User: The target is the molecular chaperone Tir from Trinickia, possibly a single domain of it: MANPHYERVLTELSRVLGFTDTHALATGGRIKAGDHIITFIHDEEIDQHHVSVYVDLGKPSSNEKRAFELLLKINFELDASGRGTLSLHPETGHAFYSFKYPLNDVASGQSLLDNLARAVADVAVEGAAAAA
The starting design is an antibody Fv: VH: QVQLQQSAAELARPGASVKMSCKASGYDFTTGGMHWVKQRPGQGLEWIGYIRPANGNTEYNQNFKDKTTLTADKSSSTAYMQLNSLTSEDSAVYYCARPGLVEGDGYWGQGTLVTVSA VL: DIVLTQSPASLAVSLGQRATISCRASESVTDENITFLNWFQQTPGQPPKLLIYGGSNLASGVPARFSGSGSGTDFSLNIHPMEEDDTAMYFCQQDLGNRWTFGGGTKLEIK

Predicted complex (target, then binder):
């Protein structure tokens, strides 16, 4: 059973974003934010207290060895700071940045959007390093 | 408030090059890509490509790959497009455009007119 | 790249009536519940203005008389009721994979 804050927060986010169907995001879980596809995953069997947010960074640069090494090194620093995780999608080969957002009484659609905006800004900086 | 301010109109001869600018303000320049679009007088819109200012990565429409070079300067929050080997077919208005971080927002510059005359 | 075919190229509509513009994509622009099809309005001497994103969502500040529908390959823009300020060029645009293509445009006029 999904956390009741999940549906509320995603519905609020849909309203802030101006979606015509404000309930679809809670069930479909994907948006386009600027040039990034964002996926929201909530699985009560794994973590009923958070929504996981995945930011698609696209395929790494054509120099894959250098790109993968940099992604791993940056991921070490991200793990140390607790900010989020860099990964590769096992099927598409796209790099992803992910973080968890807590689902509680103070969670809101606007707060989730603010966290997403910060995540996209962080990824832009880290992506520059990774793509070198 | 997000603004994209483009450089002034260019008059050039065939075979020359021109470089135009798109200065961004009201947001963090590095948080998204900058797209470029061509529109000849009375014609439709053609996508040229984009650049990610954070890392300099570019994607080009194949038709423009040998014609254009996209660059960005993070310190001045300015994207640039250079057109090479100009012909009369390059006479057009050129727009920079940025999709909004929040869906439903979109920002376009006012356009830079390029006129190529013999 | 994905080719977008707009029809009609020109359309005249009486004030208060419905205008309908079609856009067909050469391959699907809907992927896992995201539709990558947008509609733009352009008046002479101005840059394009976003009207509809994601097939059916109104952009900020766009009146409710504009609506978008469709999925996959077939899309429509509807304007009802038609007003004088709606005289403009209209373009569909797809942004799948962050590579854009545009429809050929539709000139909309008051009859």
């Amino acid at each position: 059973m999904a956390n009741p804050h999940y549906e509320r927060v995603l519905t609020e986010l849909s309203r802030v974003l101006g979606f015509t169907d404000t309930h679809a995001l809670a069930t479909g879980g994907r948006i386009k934010a600027g040039d990034h596809i964002i996926t929201f995953i909530h699985d009560e069997e794994i973590d009923q207290h958070h929504v996981s947010v995945y930011v698609d960074l696209g395929k790494p640069s054509s120099n894959e060895k250098r790109a993968f090494e940099l992604l791993l090194k940056i991921n070490f620093e991200l793990d140390a700071s607790g900010r989020g995780t860099l990964s590769l999608h096992p099927e598409t080969g796209h790099a992803f940045y992910s973080f968890k957002y807590p689902l509680n009484d103070v969670a809101s659609g606007q707060s989730l959007l603010d966290n997403l905006a910060r995540a996209v800004a962080d990824v832009a900086v880290e992506g520059a390093a990774a793509a070198a | 408030q997000v603004q994209l301010q483009q450089s002034a109109a260019e008059l050039a001869r065939p075979g020359a090059s021109v470089k135009m600018s798109c200065k961004a303000s009201g947001y963090d320049f590095t948080t998204g890509g900058m797209h470029w679009v061509k529109q000849r007088p009375g014609q439709g819109l053609e996508w040229i490509g984009y650049i990610r200012p954070a890392n300099g990565n570019t994607e080009y429409n194949q038709n423009f790959k040998d014609k254009t070079t996209l660059t960005a300067d993070k310190s001045s929050s300015t994207a640039y497009m250079q057109l090479n080997s100009l012909t009369s077919e390059d006479s057009a208005v050129y727009y920079c455009a940025r999709p909004g971080l929040v869906e439903g927002d979109g920002y376009w510059g006012q356009g830079t007119l390029v006129t190529v005359s013999a | 790249d994905i080719v977008l075919t707009q029809s009609p190229a020109s359309l005249a509509v009486s004030l208060g009536q419905r205008a309908t513009i079609s856009c067909r994509a050469s391959e699907s622009v809907t992927d896992e519940n995201i539709t990558f099809l947008n509609w733009f309005q352009q008046t002479p001497g101005q840059p394009p203005k976003l009207l509809i994103y994601g097939g059916s969502n109104l952009a900020s500040g766009v009146p409710a008389r504009f609506s978008g529908s469709g999925s996959g390959t077939d899309f429509s823009l509807n304007i009802h009721p038609m007003e004088e300020d709606d005289t403009a060029m209209y373009f569909c645009q797809q942004d799948l994979g962050n590579r854009w293509t545009f429809g050929g445009g539709t000139k909309l006029e008051i009859k």
How does it sit on the target?

Model: The structures and binding changes here all come from computation, with nothing measured in a laboratory. H: and L: mark the heavy and light chains, target residues have no prefix, and numbering is sequential along each chain.

The Fv gathers around the target's R30 to I37 stretch, two strands joined by a turn. H:G33, H:H35 and L:N98 hydrogen-bond to D35, and H:G100 pairs backbones with G34. Salt bridges join L:E32 to R30 and L:D95 to K32, while L:I34 and L:F36 cover the strands. H:L101 and H:V102 reach hydrophobic residues nearby, and CDR-L2 meets F19 and T20. This design is the first template.

User: What does H:N55→A do?

Model: Computed binding goes down. The CDR-H2 asparagine rests against A131, and with alanine the Fv cannot be placed reliably. A methyl group may be too small or too nonpolar here, but no new contacts are available to confirm that.

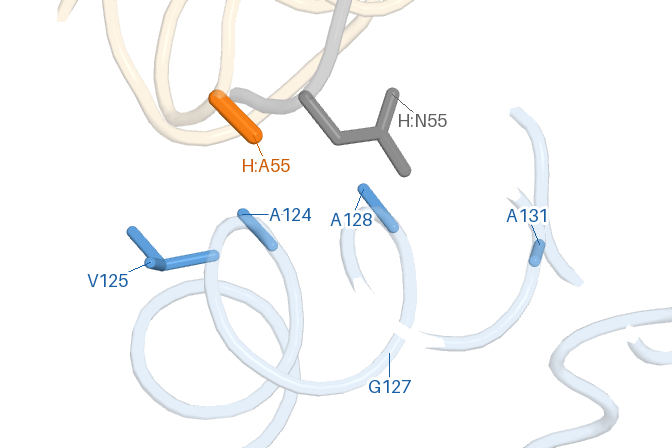
H:N55→A near A128 and A131, with the old side chain gray, the new one orange and target residues blue. The close-ups each come from a single predicted structure, whose polar contacts are dashed; only those that persist from model to model count as bonds in the text.

User: And H:N55→S + L:E32→Y?

Model: This mutant lowers computed binding. Serine shortens the side chain facing A131, and tyrosine puts a bulky ring where glutamate pairs with R30. No dependable pose emerges, so the two effects cannot be separated.

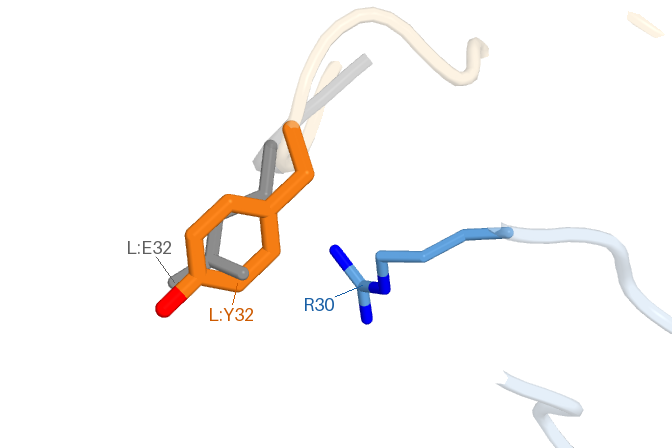
L:E32→Y beside R30, with the mutant overlaid on the template's pose.

User: What about H:N55→S + L:Y53→N?

Model: Computed binding holds about level, and the template stays. H:S55 touches A130 instead of A131. In the light framework, asparagine gives up the tyrosine's packing on F19 and its hydrogen bond to the L17 backbone, while L:I34 loses touch with I31. Either these contacts matter little or the substitutions offset each other.

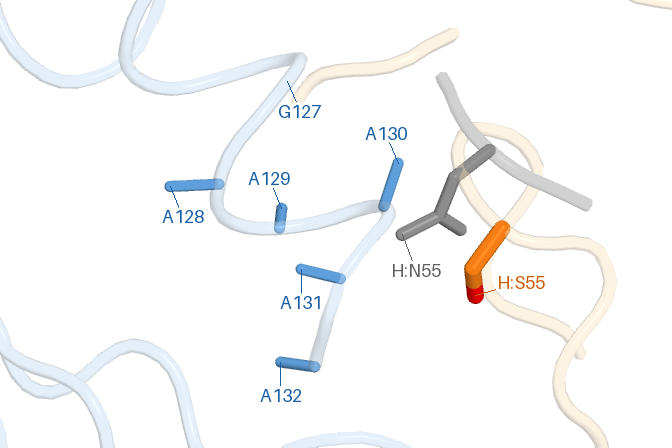
H:N55→S with the target stretch from G127 to A132.

User: How does H:T30→M + H:E103→Q fare?

Model: Computed binding goes up, making this the template. In CDR-H1, threonine only grazes A124, whereas the longer, hydrophobic methionine packs against that helical residue. In CDR-H3, glutamate lies against K32 and bonds to its backbone, while glutamine here just brushes L17. Better helix packing is a plausible cause, but removing the charge could also contribute.

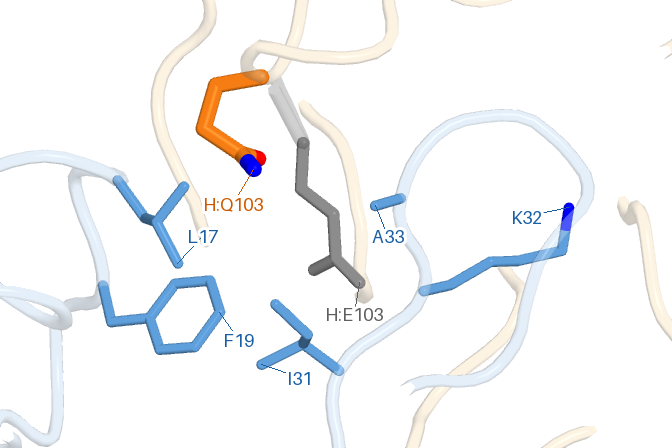
H:E103→Q among L17, F19 and K32.

User: What happens with H:G32→N + L:I34→E + L:D95→E?

Model: Computed binding goes down sharply, with no trustworthy pose. In the template, H:G32 sits close to D35, L:I34 covers R30, I31 and I37, and L:D95 pairs with K32. Crowding at the glycine, a charge on a largely hydrophobic patch, or an overlong salt-bridge partner could each be responsible.

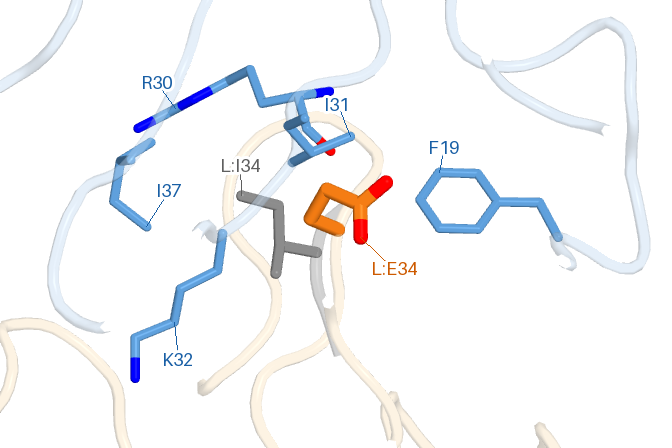
L:I34→E with R30, I31 and I37.

User: And H:D28→K + H:L101→R?

Model: There is a large drop in computed binding. H:D28 only skims A121 and V125, while H:L101 packs against A117 and V120. Arginine probably suits that nonpolar helix face poorly, though the mutant's placement is uncertain and the charge reversal in CDR-H1 may share the blame.

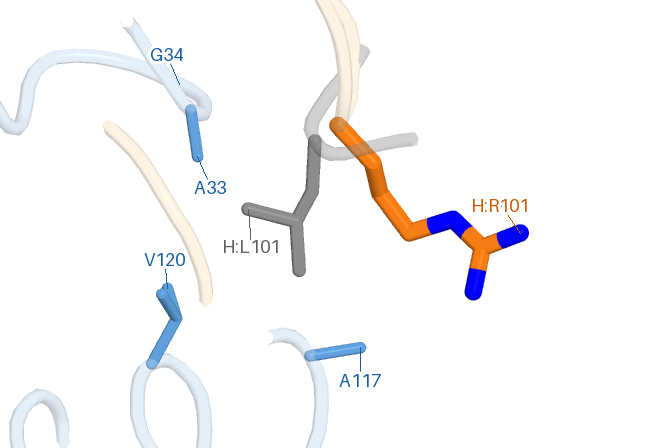
H:L101→R near A33, A117 and V120.

User: What does L:N57→M do?

Model: It sends computed binding down. This CDR-L2 asparagine lies against F19 and hydrogen-bonds to the T20 backbone. Methionine lacks the amide, which may explain the loss, although its own contacts cannot be modelled with confidence.

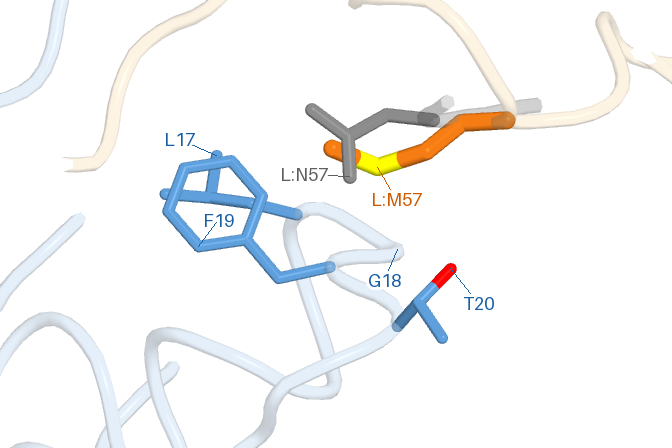
L:N57→M beside F19 and T20.

User: How about H:A54→M?

Model: Computed binding is essentially unchanged, so the template keeps alanine. The contact of this CDR-H2 position moves from A128 to G127, apparently an even trade.

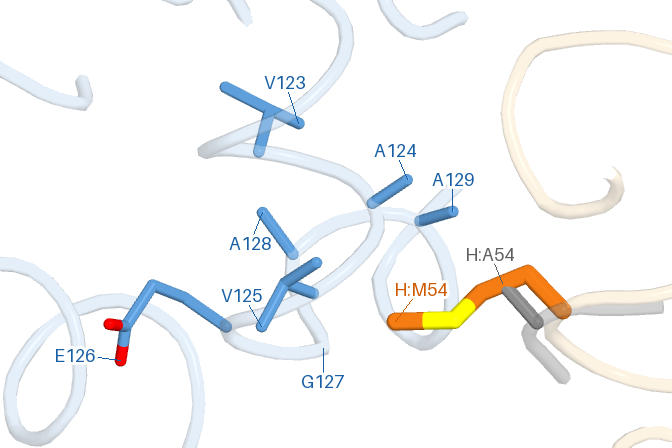
H:A54→M near G127 and A128.

User: And L:Y53→Q?

Model: Computed binding goes up, and the mutant becomes the template. Glutamine keeps neither the tyrosine's bond to the L17 backbone nor its packing on F19, and finds no lasting partner of its own. The gain belongs to this substitution, but the contacts do not explain it.

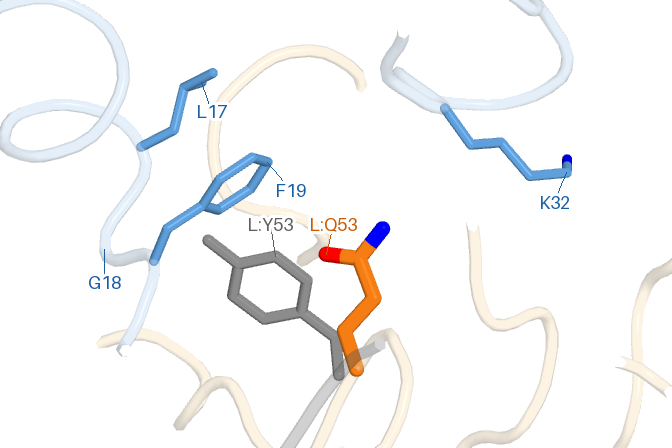
L:Y53→Q with L17, G18 and F19.

User: What comes of H:L101→F?

Model: Computed binding hardly moves, and leucine stays. In this template, leucine touches A33 and A117. Phenylalanine keeps both and adds H36, L116 and V120, while L:N57 picks up G18. The site seems to accept a larger hydrophobic group without rewarding the extra contact.

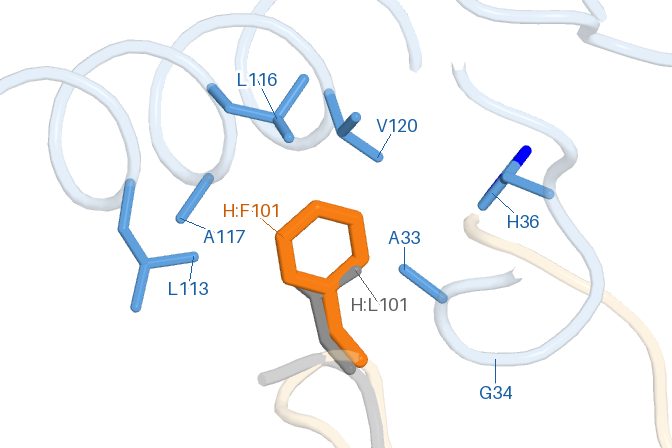
H:L101→F among A33, H36, L116, A117 and V120.

User: What about L:E32→Q + L:N33→Q?

Model: Computed binding stays about the same, so neither is kept. L:Q32 still lies against R30, with a hydrogen bond replacing the salt bridge. L:Q33 grazes G28 as the asparagine does, and H:Y50 gains contact with D35. This suggests that the charge on L:E32 is dispensable.

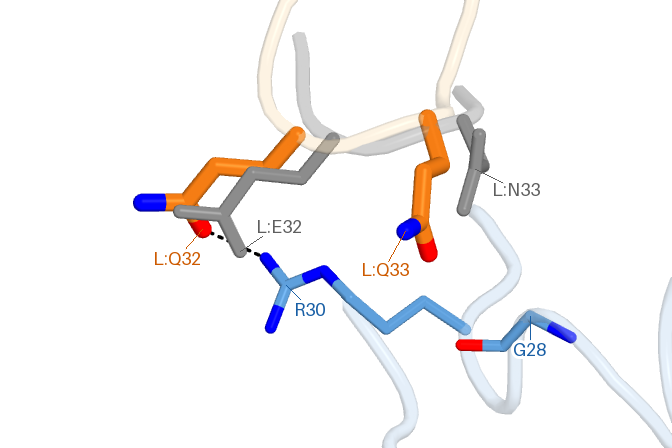
L:E32→Q + L:N33→Q beside G28 and R30.

User: How does L:E32→G + L:S56→N + L:L96→K do?

Model: It raises computed binding, and all three enter the template. Glycine lets go of R30, but its neighbours take over: L:D31 forms a salt bridge with R30, and L:N33 bonds to that residue's backbone. Perhaps glycine frees CDR-L1 to settle differently. L:N56 makes a backbone hydrogen bond to T20, which the outgoing template's serine only brushes. Neither L:L96 nor L:K96 has a persistent target contact. No one substitution can be credited.

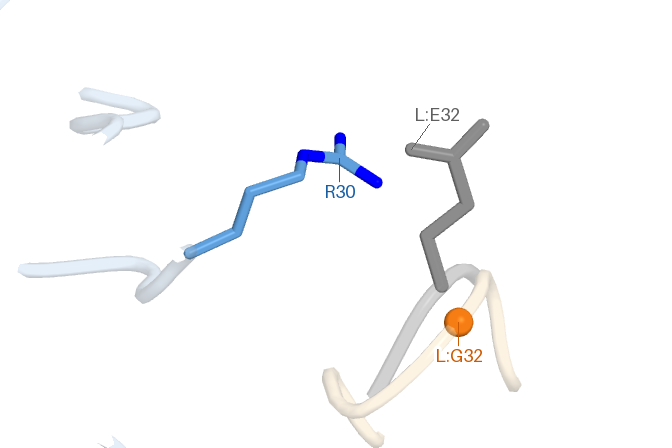
L:E32→G next to R30.

User: And H:G32→R?

Model: Computed binding goes down steeply. Glycine lightly touches D35 and H36, whereas arginine finds no stable partner and the Fv shifts. H:T31 loses V120, H:P99 loses D35, and H:Q103 loses its backbone pairing with L17. New contacts of H:V102 with I31 and L:N33 with G29 do not make up for this. There is probably too little room for a long, charged side chain.

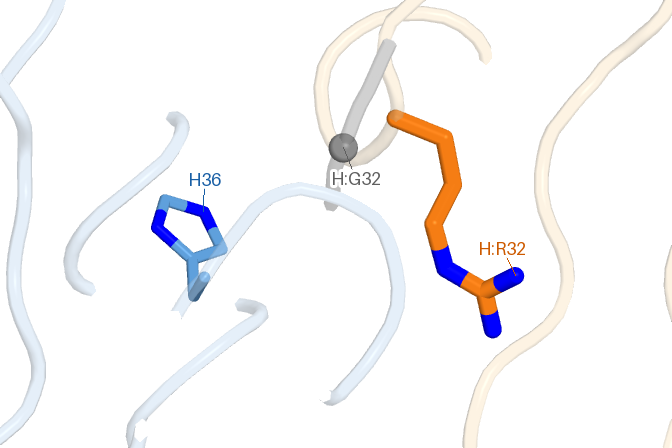
H:G32→R near H36.

User: What does H:L101→P do?

Model: Computed binding falls. Leucine packs against A33 and A117, but proline scarcely reaches A33. H:T31 also leaves V120, and H:Q103 loses G18 and its backbone bond to L17. CDR-H2 gains contacts with A129 and A132, and L:D31 gains a backbone bond to R30, without compensating. Proline likely both shortens the hydrophobic reach and constrains CDR-H3.

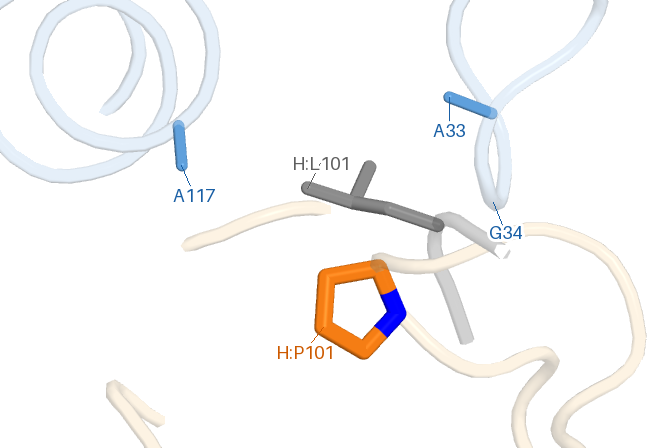
H:L101→P with A33, G34 and A117.

User: How about H:R52→K?

Model: It leaves computed binding about where it is, and arginine stays. Both residues hydrogen-bond from CDR-H2 to the backbone of target L57, so either long, basic donor appears to serve.

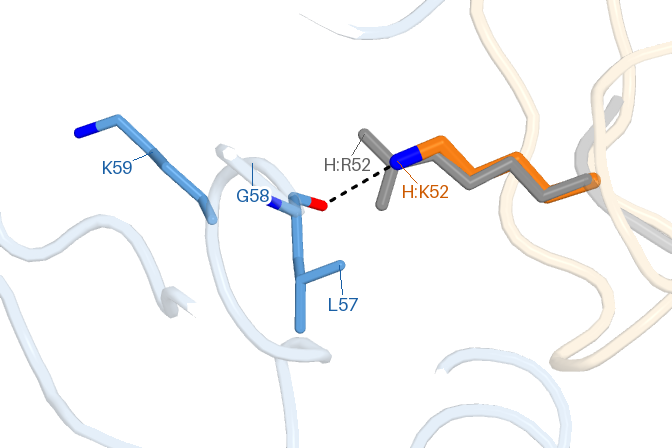
H:R52→K beside L57, G58 and K59.

User: And H:V102→T + L:F36→L?

Model: Computed binding goes down. Threonine keeps valine's contact with L17 but brings a hydroxyl to a hydrophobic spot. Leucine keeps phenylalanine's contact with K32 but misses I37. Elsewhere, H:P99 loses D35 and L:D95 gains a backbone bond to K32. Poorer nonpolar packing at either substituted site could account for the drop.

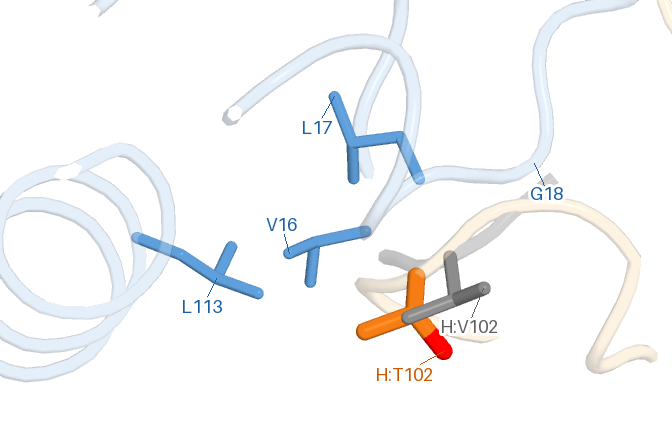
H:V102→T near L17 and L113.

User: Which design is best overall?

Model: The one carrying H:T30→M + H:E103→Q + L:E32→G + L:Y53→Q + L:S56→N + L:L96→K: VH: QVQLQQSAAELARPGASVKMSCKASGYDFMTGGMHWVKQRPGQGLEWIGYIRPANGNTEYNQNFKDKTTLTADKSSSTAYMQLNSLTSEDSAVYYCARPGLVQGDGYWGQGTLVTVSA VL: DIVLTQSPASLAVSLGQRATISCRASESVTDGNITFLNWFQQTPGQPPKLLIQGGNNLASGVPARFSGSGSGTDFSLNIHPMEEDDTAMYFCQQDKGNRWTFGGGTKLEIK

Its computed binding is far above that of the start, and its interface is predicted with moderate confidence. Here H:Q103 lies along L17, G18 and F19 and bonds to the backbones of L17 and K32.

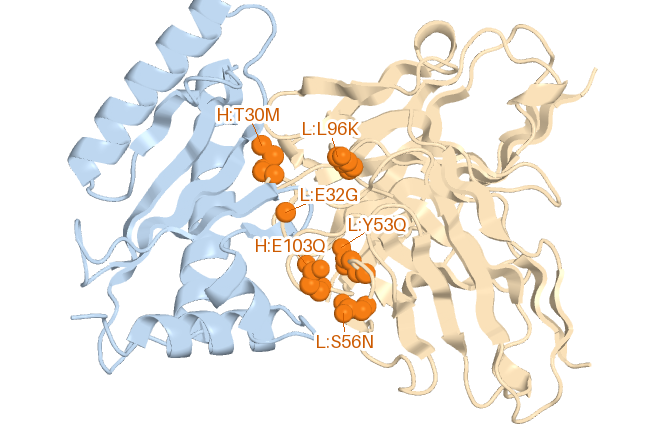
The whole final complex, with the target pale blue, the binder pale orange and side chains that differ from the start as orange spheres.

User: What does this target want from a binder?

Model: The predictions favor a polar grip on the two strands and their turn: H:G33, H:H35 and L:N98 at D35, H:G100 at G34, and the acids L:D31 and L:D95 at R30 and K32. Around that, they favor hydrophobic side chains, with L:I34 and L:F36 over I37, H:V102 on L17, H:M30 on A124, and leucine or phenylalanine at H:101. Amides at H:103 and L:57 suit the backbone from L17 to T20, arginine or lysine serves at H:52, and glutamine is preferred to tyrosine at L:53.

They disfavor arginine in place of H:G32, proline at H:101, methionine at L:57 and alanine at H:55. Less certainly, because these appear only in combinations, they argue against charge at H:101 or L:34, tyrosine at L:32, and weaker hydrophobic packing at H:102 and L:36.